# A nanobody against a CUB domain of human CUB and sushi domain-containing protein 3

Target CUB domain: CLSNFTAPMGTVLSPDYPEGYGNNLNCIWTIISDPGSRIHLSFNDFDLESQFDFLAVKDGDSPESPILGTFTGAEVPSHLTSNSHILRLEFQADHSMSGRGFNITYNTF

Starting nanobody, numbered sequentially rather than by an antibody scheme: QVQLVESGGGSVQPGGSLRLSCVVSGYTYEIKLTGWFRQVPGKGLEWVSGIWAETGRTYYADSVKGRFTISQDNAKNTVYLQMNSLKPEDTAMYYCAAFLVDRLTGEPYLYWGKGTQVTVSS

In silico complex, binder last:
């Protein structure tokens, strides 16, 4: 799955949340705000298969952008703030067991 | 401390109207952005609308554009959502959320209300 978000607030949900995401997923979400703005992420729920499925949060619009965090397991991550006006979320799932997924709220500021 | 209290939910027939309110209290913060989200049981949250406190600029999800109007009264720390031409698919628990910055520390926070139910059925 691939999506761009340009609204000042929104929700990023893993596929089939909360019933559970599938296997063989490579999802990219890009949150784009006005230049000079920053982006805040709040994790409402997080449940990934530990050590197999990962969510990476990057500060910018490139796979090579600085990583703000890489998350797995069922512990809900602390909120994050970008330094740039673009935030890239990369979700990879390629194992047979899956979790509930995640529910993330973002807003610009 | 910080509380968001939604009100104005209820039951209406298709085509009807409701007005939701969200009052933010108990804070020493600057409100930056307030928005409405909704959730059907067993589904994820859906963003509905947002309003920028400083400029009053408004934003809407495509699914509600033209039917819903967000507004604010900064003197009362209240944000409104006027919902017209309601459809059965608008049935959900509606939550307000406010993005605040602590005036003393500069720390950003996102706060949620407890929700108010909107039911649209014939």
């Amino acid at each position: 799955c691939l999506s761009n978000f340009t609204a000042p607030m929104g929700t990023v949900l893993s596929p089939d949340y909360p019933e559970g995401y599938g296997n063989n997923l490579n999802c990219i979400w890009t949150i784009i705000s006005d230049p000079g703005s920053r982006i805040h992420l709040s994790f409402n729920d997080f449940d990934l298969e530990s050590q197999f499925d990962f969510l990476a949060v990057k500060d910018g619009d490139s796979p090579e952008s600085p990583i703000l965090g890489t998350f797995t397991g069922a512990e809900v991550p602390s909120h994050l703030t970008s330094n740039s006006h673009i935030l890239r979320l990369e979700f990879q799932a390629d194992h047979s067991m899956s979790g509930r997924g995640f529910n993330i709220t973002y807003n610009t500021f | 401390q910080v509380q968001l209290v939604e009100s104005g939910g209820g039951s209406v027939q298709p085509g009807g109207s409701l007005r939701l309110s969200c009052v933010v209290s108990g804070y020493t913060y600057e409100i930056k952005l307030t928005g409405w989200f909704r959730q059907v049981p067993g589904k994820g949250l859906e963003w509905v609308s947002g309003i920028w406190a400083e400029t009053g600029r408004t934003y809407y999800a495509d699914s509600v554009k033209g039917r819903f109007t967000i507004s604010q009264d900064n003197a009362k720390n209240t944000v409104y959502l006027q919902m017209n031409s309601l459809k059965p698919e608008d049935t959900a628990m509606y939550y307000c959320a406010a993005f605040l910055v602590d005036r003393l520390t500069g720390e950003p926070y996102l706060y949620w209300g407890k929700g108010t139910q909107v039911t649209v059925s014939s």

All structures and outcomes here were predicted by computer, and none has been tested experimentally.

## CDR1 and CDR2 at the target's P8 loop and final strand

The first round combined L33D+Y59R. Binder L33 lay against target P8 and M9, and binder Y59 against P8. With this pair in place, predicted binding was far weaker than for the starting sequence, which remained the parent. No reliable pose emerged. Charged groups may have suited this nonpolar patch poorly, but neither mutation was tested alone.

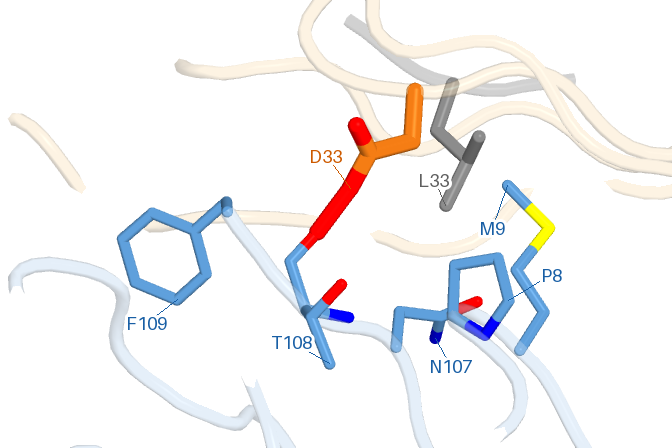
L33D near target P8, M9 and N107 to F109, with the old side chain in gray, the new one in orange and target residues in blue. Dashes in these pictures mark polar contacts in a single prediction; only those that persist from model to model count as bonds in the text.

W52R replaced a CDR2 tryptophan that rested on target F109. Introducing it was predicted to raise binding greatly, and the variant became the parent sequence. The arginine hydrogen-bonded to target T108, including its backbone, while binder V101 and P108 settled onto F109. Removing the bulky indole may have let CDR3 close around that ring.

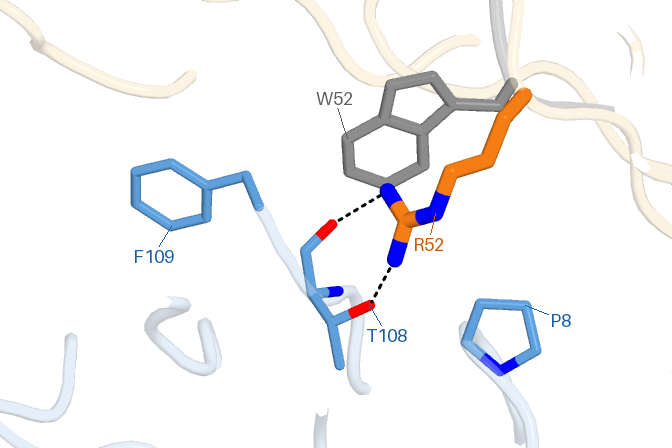
W52R with target P8, T108 and F109.

## CDR3 and CDR1 around target H40, N107 and F109

In G35V+F99L, binder G35 had only grazed target M9, whereas binder F99 had packed against target H40, N107 and F109. On this prediction, the pair made binding much weaker, and it was dropped. Valine reached M9, but leucine missed N107, and the framework lost contacts with target G10 and T105. Either added bulk at 35 or the missing ring at 99 could have unsettled the fit.

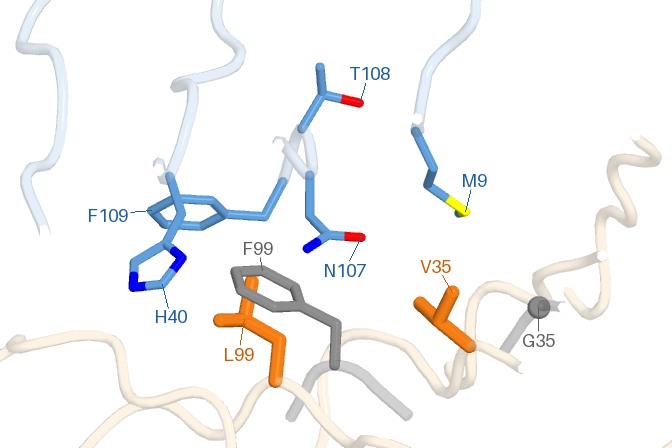
G35V+F99L with target M9, H40 and N107 to F109.

R103L changed a CDR3 residue with no persistent target contact. Neither the parent sequence nor the variant was predicted to be the better binder, so the parent stayed. Leucine also remained clear of the target, which probably explained the indifference.

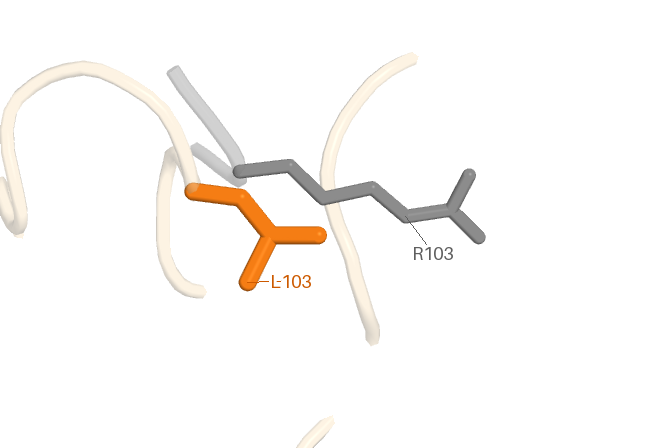
R103L, with no target residue near enough to be drawn.

F99N put a small amide in place of the ring lying against target H40, N107 and F109. Under this mutation, modelled binding was far worse, and it was discarded. Asparagine hydrogen-bonded to N107 but left H40 and F109, and binder V101 also came off F109. The polar contact apparently could not repay the loss of a broad nonpolar surface.

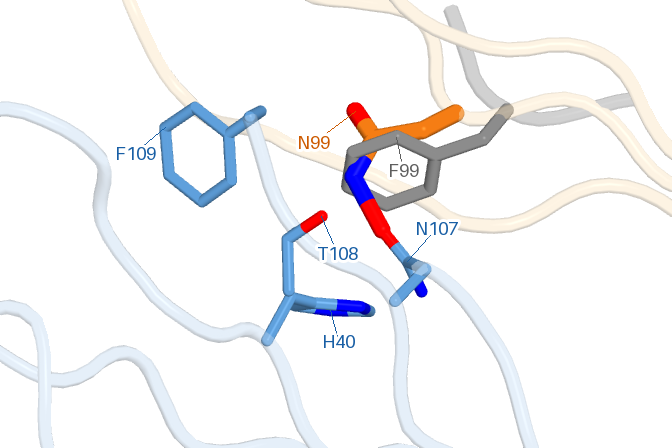
F99N with target H40 and N107 to F109.

K32V+A97M altered binder residues that had no lasting contact with the target. In this binder, the pair boosted predicted binding and was carried forward. The new side chains made only light contact, V32 with target T108 and F109, and M97 with target M9 and N107. Binder L33 gained N107 and binder L45 formed a backbone hydrogen bond to target N103, although R52 lost its bond to the T108 backbone. A subtle reseating seemed likely, with neither mutation separable as the cause.

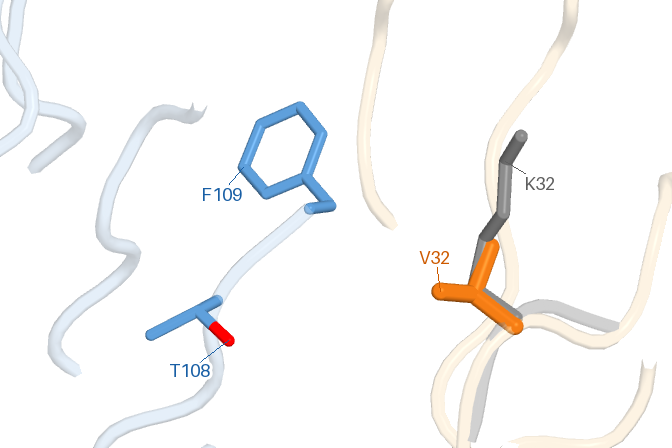
K32V with target T108 and F109.

F99Y added a hydroxyl to the ring that contacted target H40, N107 and F109. With it in place, computed binding was far weaker than for the parent sequence, which was kept. Tyrosine touched the same residues, yet binder P108 left F109, and binder L45 and W47 lost backbone hydrogen bonds to target N103 and T11. The site may have had no room for the hydroxyl, so that accommodating it shifted the whole nanobody.

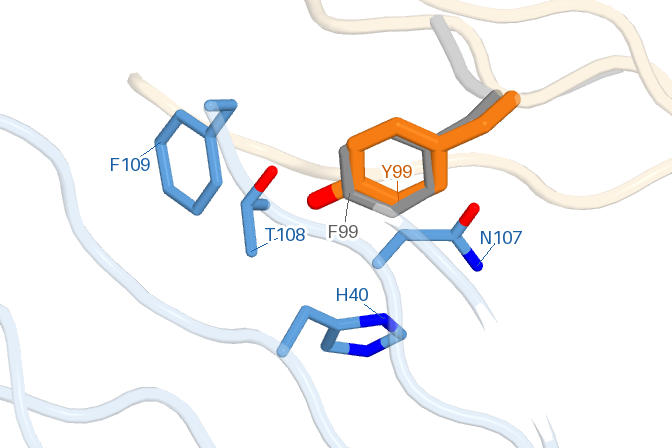
F99Y with target H40 and N107 to F109.

## Binder positions 33, 59 and 99 between target P8 and N107

L33M+Y59D changed the binder leucine touching target P8 and N107 and the tyrosine touching P8. Introducing the pair was expected to lower binding, and it was not retained. Both new residues preserved those contacts and methionine added target M9, so the contacts did not explain the decline. A carboxylate beside nonpolar P8 was one possible cost.

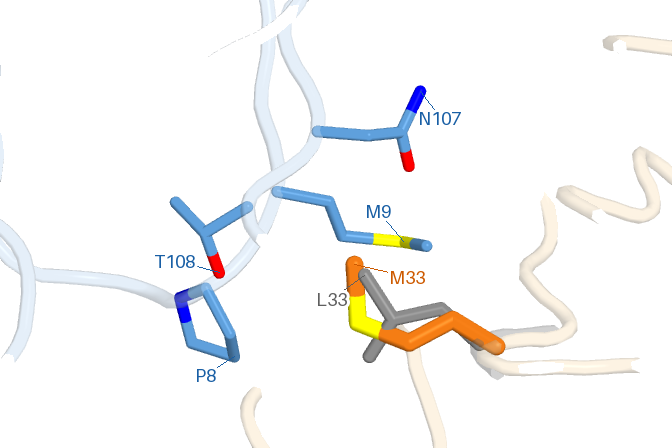
L33M with target P8, M9, N107 and T108.

L33N+Y59I revisited the same binder residues, L33 on target P8 and N107 and Y59 on P8. This prediction had binding much weaker, leaving the parent sequence unchanged. Asparagine touched target M9 and hydrogen-bonded to N107, while isoleucine hardly reached P8. Binder F37 lost M9, and W47 lost target A7 and its backbone bond to T11. Thinner cover over P8 may have loosened the neighbouring framework.

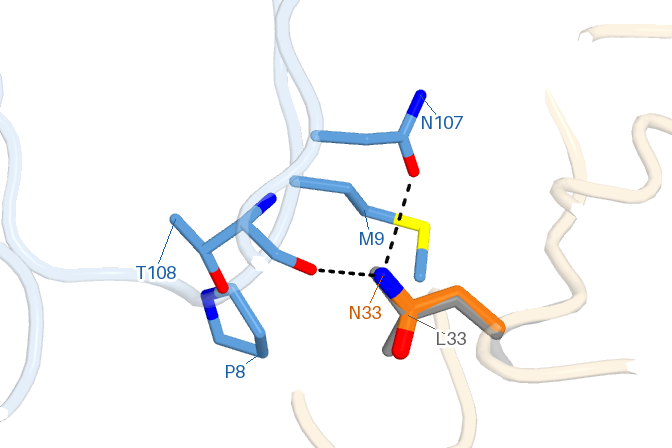
L33N with target P8, M9, N107 and T108.

Y59D+F99S removed binder rings from target P8 and from the H40, N107 and F109 cluster, respectively. Of the two sequences, the parent was by far the better predicted binder, and it stayed. Aspartate still touched P8, but serine offered only a hydrogen bond to N107, and the framework's backbone bonds rearranged. The result resembled F99N, although Y59D could have contributed.

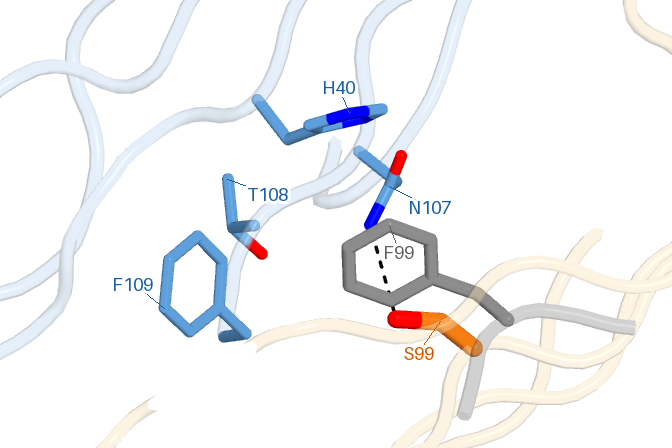
F99S with target H40 and N107 to F109.

L33A+E54D shortened the binder leucine on target P8 and N107, along with a CDR2 glutamate that had no regular contact. Under these mutations, predicted binding was essentially unaffected, and they were not adopted. Alanine merely brushed target M9, and D54 stayed out of the interface. Binder M97 packed more fully on M9, perhaps making up for the smaller side chain.

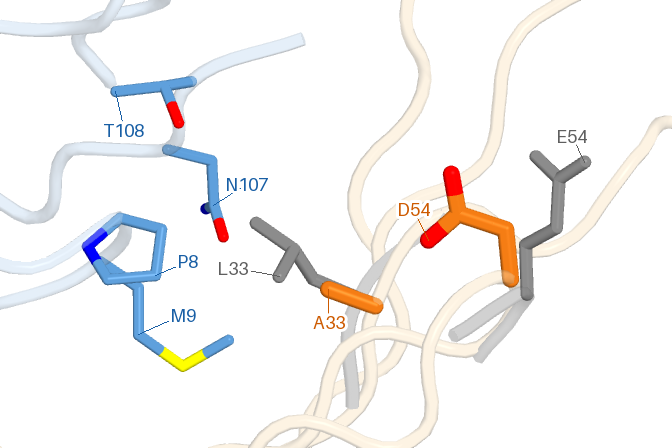
L33A+E54D with target P8, M9, N107 and T108.

## The CDR3 loop over target F109

In T55N+G106Y, binder T55 had made no consistent contact and binder G106 had only skimmed target R38 and F109. The pair boosted this binder's modelled binding and defined the new parent sequence. Tyrosine packed on F109 and binder W47 gained packing on target T11, while R52 lost its remaining hydrogen bond to T108. Extra cover for F109 was a plausible reason, but N55, though still out of contact, could not be excluded.

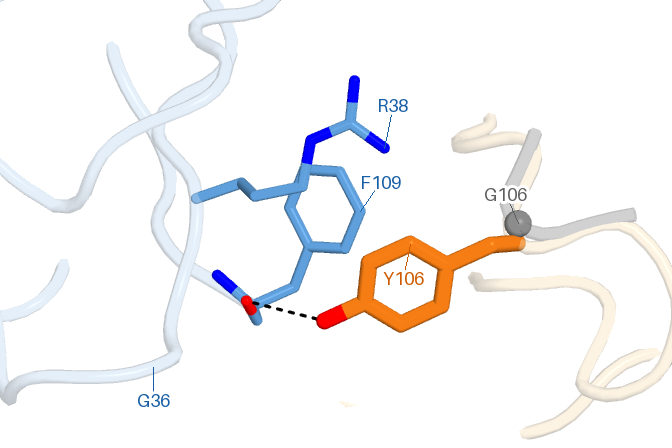
G106Y with target G36, R38 and F109.

V101I+P108Q changed binder V101, which lay on target F109, and binder P108, which lay on H40 and F109. With both in place, predicted binding fell far below that of the parent sequence, and they were rejected. The local contacts survived, and glutamine added a hydrogen bond to target T81. Farther away, binder K43 lost its salt bridge to target E19, L33 left P8, and L45 traded target N103 for T11. Extra bulk, or the loss of proline's rigidity, may have tilted the binder.

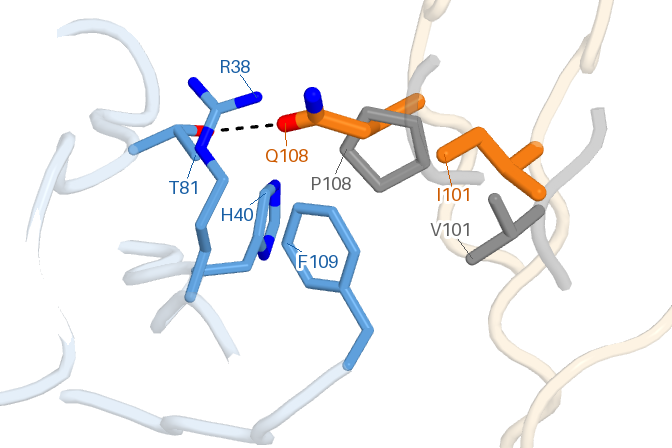
V101I+P108Q with target R38, H40, T81 and F109.

Y106R exchanged the binder tyrosine on target F109 for a flexible cation. Introducing it was predicted to leave binding about intact, and tyrosine was kept. Arginine made only glancing contact with F109, suggesting that close aromatic packing from this position was not essential.

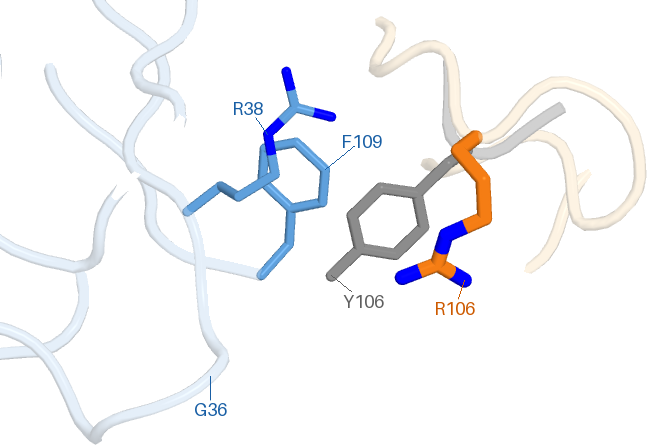
Y106R with target G36, R38 and F109.

## From target A7 and M9 across to the central strands

L33Y+G35L enlarged binder L33, then touching target P8, M9 and N107, and binder G35, which just reached M9. On this prediction, the mutations made binding far weaker, and the parent sequence stood. Tyrosine added hydrogen bonds to target T108 and leucine packed on M9, but binder F37 lost M9 and T11, and W47 lost A7. The larger side chains probably crowded the framework away from the target.

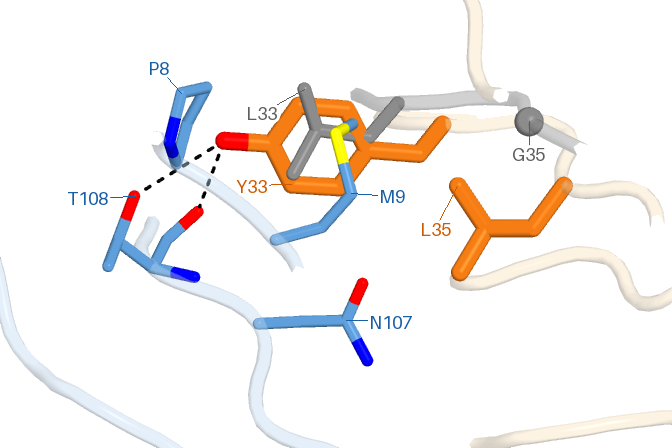
L33Y+G35L with target P8, M9, N107 and T108.

F99P+L110D replaced the binder ring on target H40, N107 and F109 and a leucine in light contact with target S42 and N107. Between parent and variant, the better predicted binder was the parent, which was retained. Aspartate hydrogen-bonded to S42 and N107, while proline touched M9 and N107 but neither H40 nor F109. Binder W112 also left target T105. Again, new polar contacts did not appear to replace lost packing.

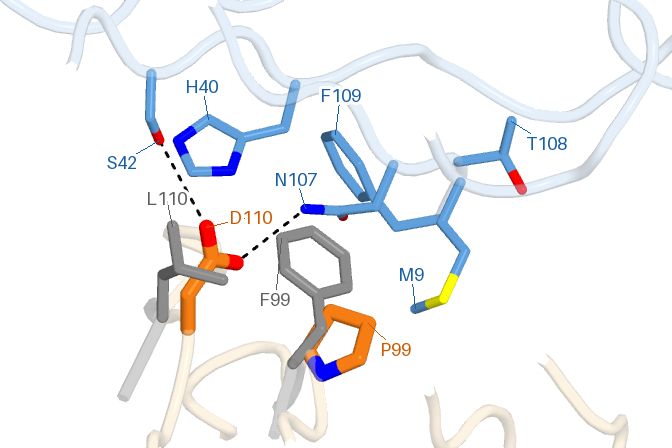
F99P+L110D with target M9, H40, S42 and N107 to F109.

Y59W enlarged the binder ring resting on target P8. Under this mutation, computed binding was about the same, so the parent sequence stayed. Tryptophan kept P8 and extended to target A7, suggesting an open edge with room to spare but little to gain.

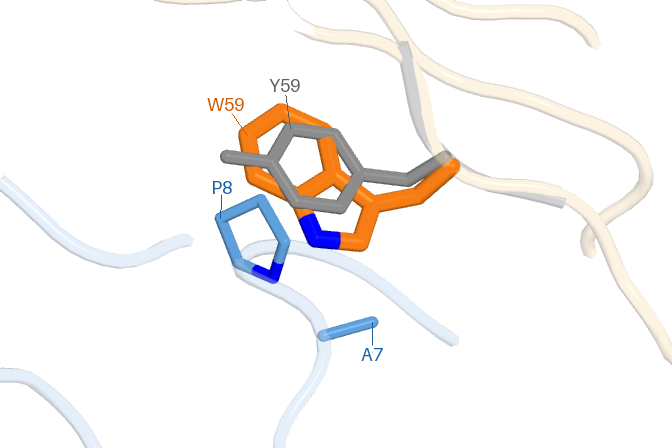
Y59W with target A7 and P8.

Y59F removed the hydroxyl from that same ring on target P8. In this binder, it did not appreciably alter predicted binding and was not carried forward. Phenylalanine still lay on P8, although binder L33 lost target M9. The hydroxyl therefore seemed dispensable.

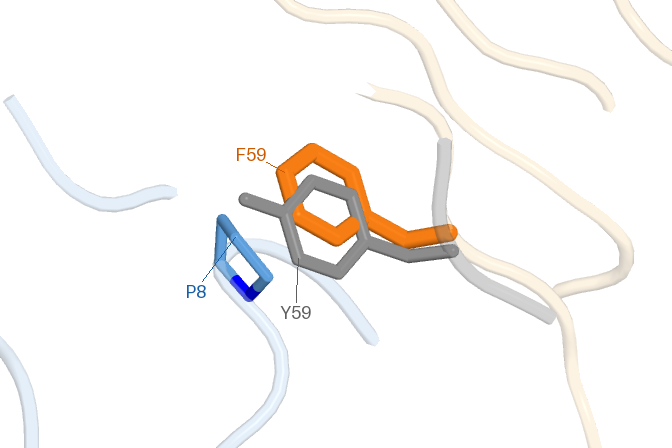
Y59F with target P8.

L33G+R52P removed the binder side chain touching target P8, M9 and N107, and replaced an arginine that by then only grazed P8 and T108. With the pair in place, modelled binding roughly matched the parent sequence, which was kept. Glycine scarcely touched M9, and binder F37 lost it. However, proline packed on P8, binder M97 on M9 and N107, and binder V32 on F109, probably compensating. This tolerance suggested that W52R had helped more by removing tryptophan than by supplying arginine.

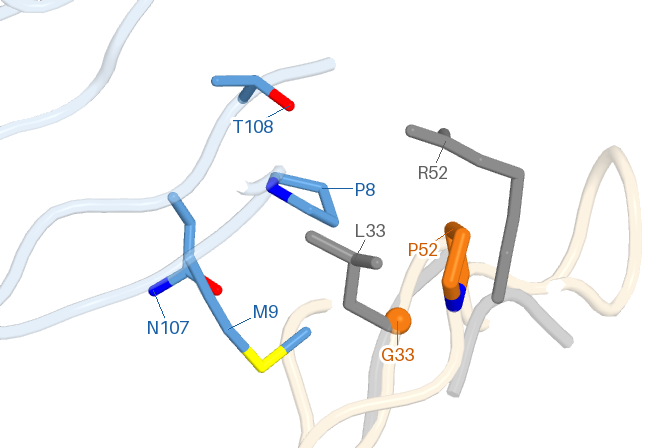
L33G+R52P with target P8, M9, N107 and T108.

## What the target asked of a binder

The best design carried K32V+W52R+T55N+A97M+G106Y. It had a confidently modelled interface and was predicted to bind far better than the starting nanobody.

Final sequence: QVQLVESGGGSVQPGGSLRLSCVVSGYTYEIVLTGWFRQVPGKGLEWVSGIRAENGRTYYADSVKGRFTISQDNAKNTVYLQMNSLKPEDTAMYYCMAFLVDRLTYEPYLYWGKGTQVTVSS

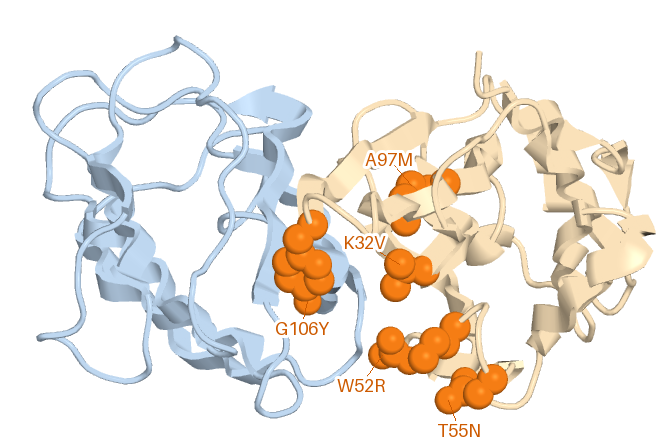
The whole final complex, with the target in pale blue, the binder in pale orange and side chains that differ from the start as orange spheres.

The predictions favored phenylalanine at binder position 99, against target H40, N107 and F109. Every variant that replaced it fared worse, including F99N and F99Y on their own. Binder V101 and P108 completed this nonpolar cluster and were best left as they were, although they were only changed together. Position 106 accepted tyrosine or arginine, and position 52 did much better with arginine than tryptophan. The V32 and M97 pair was also favored.

Around target P8 and M9, the predictions accepted any of the aromatic rings tried at binder position 59, and leucine or a small nonpolar residue at 33. Polar or larger residues at 33, nonaromatic residues at 59 and anything beyond glycine at 35 appeared only in losing pairs, so their individual costs remained uncertain.

The framework, which was not mutated, supplied the rest. Binder F37, W47 and W112 covered target A7, M9 to T11 and T105, L45 and W47 made backbone hydrogen bonds to target N103 and T11, and K43 paired with target E19. Overall, the predictions favored preserving this broad, snug fit, and avoiding added bulk or new hydrogen bonds that came at its expense.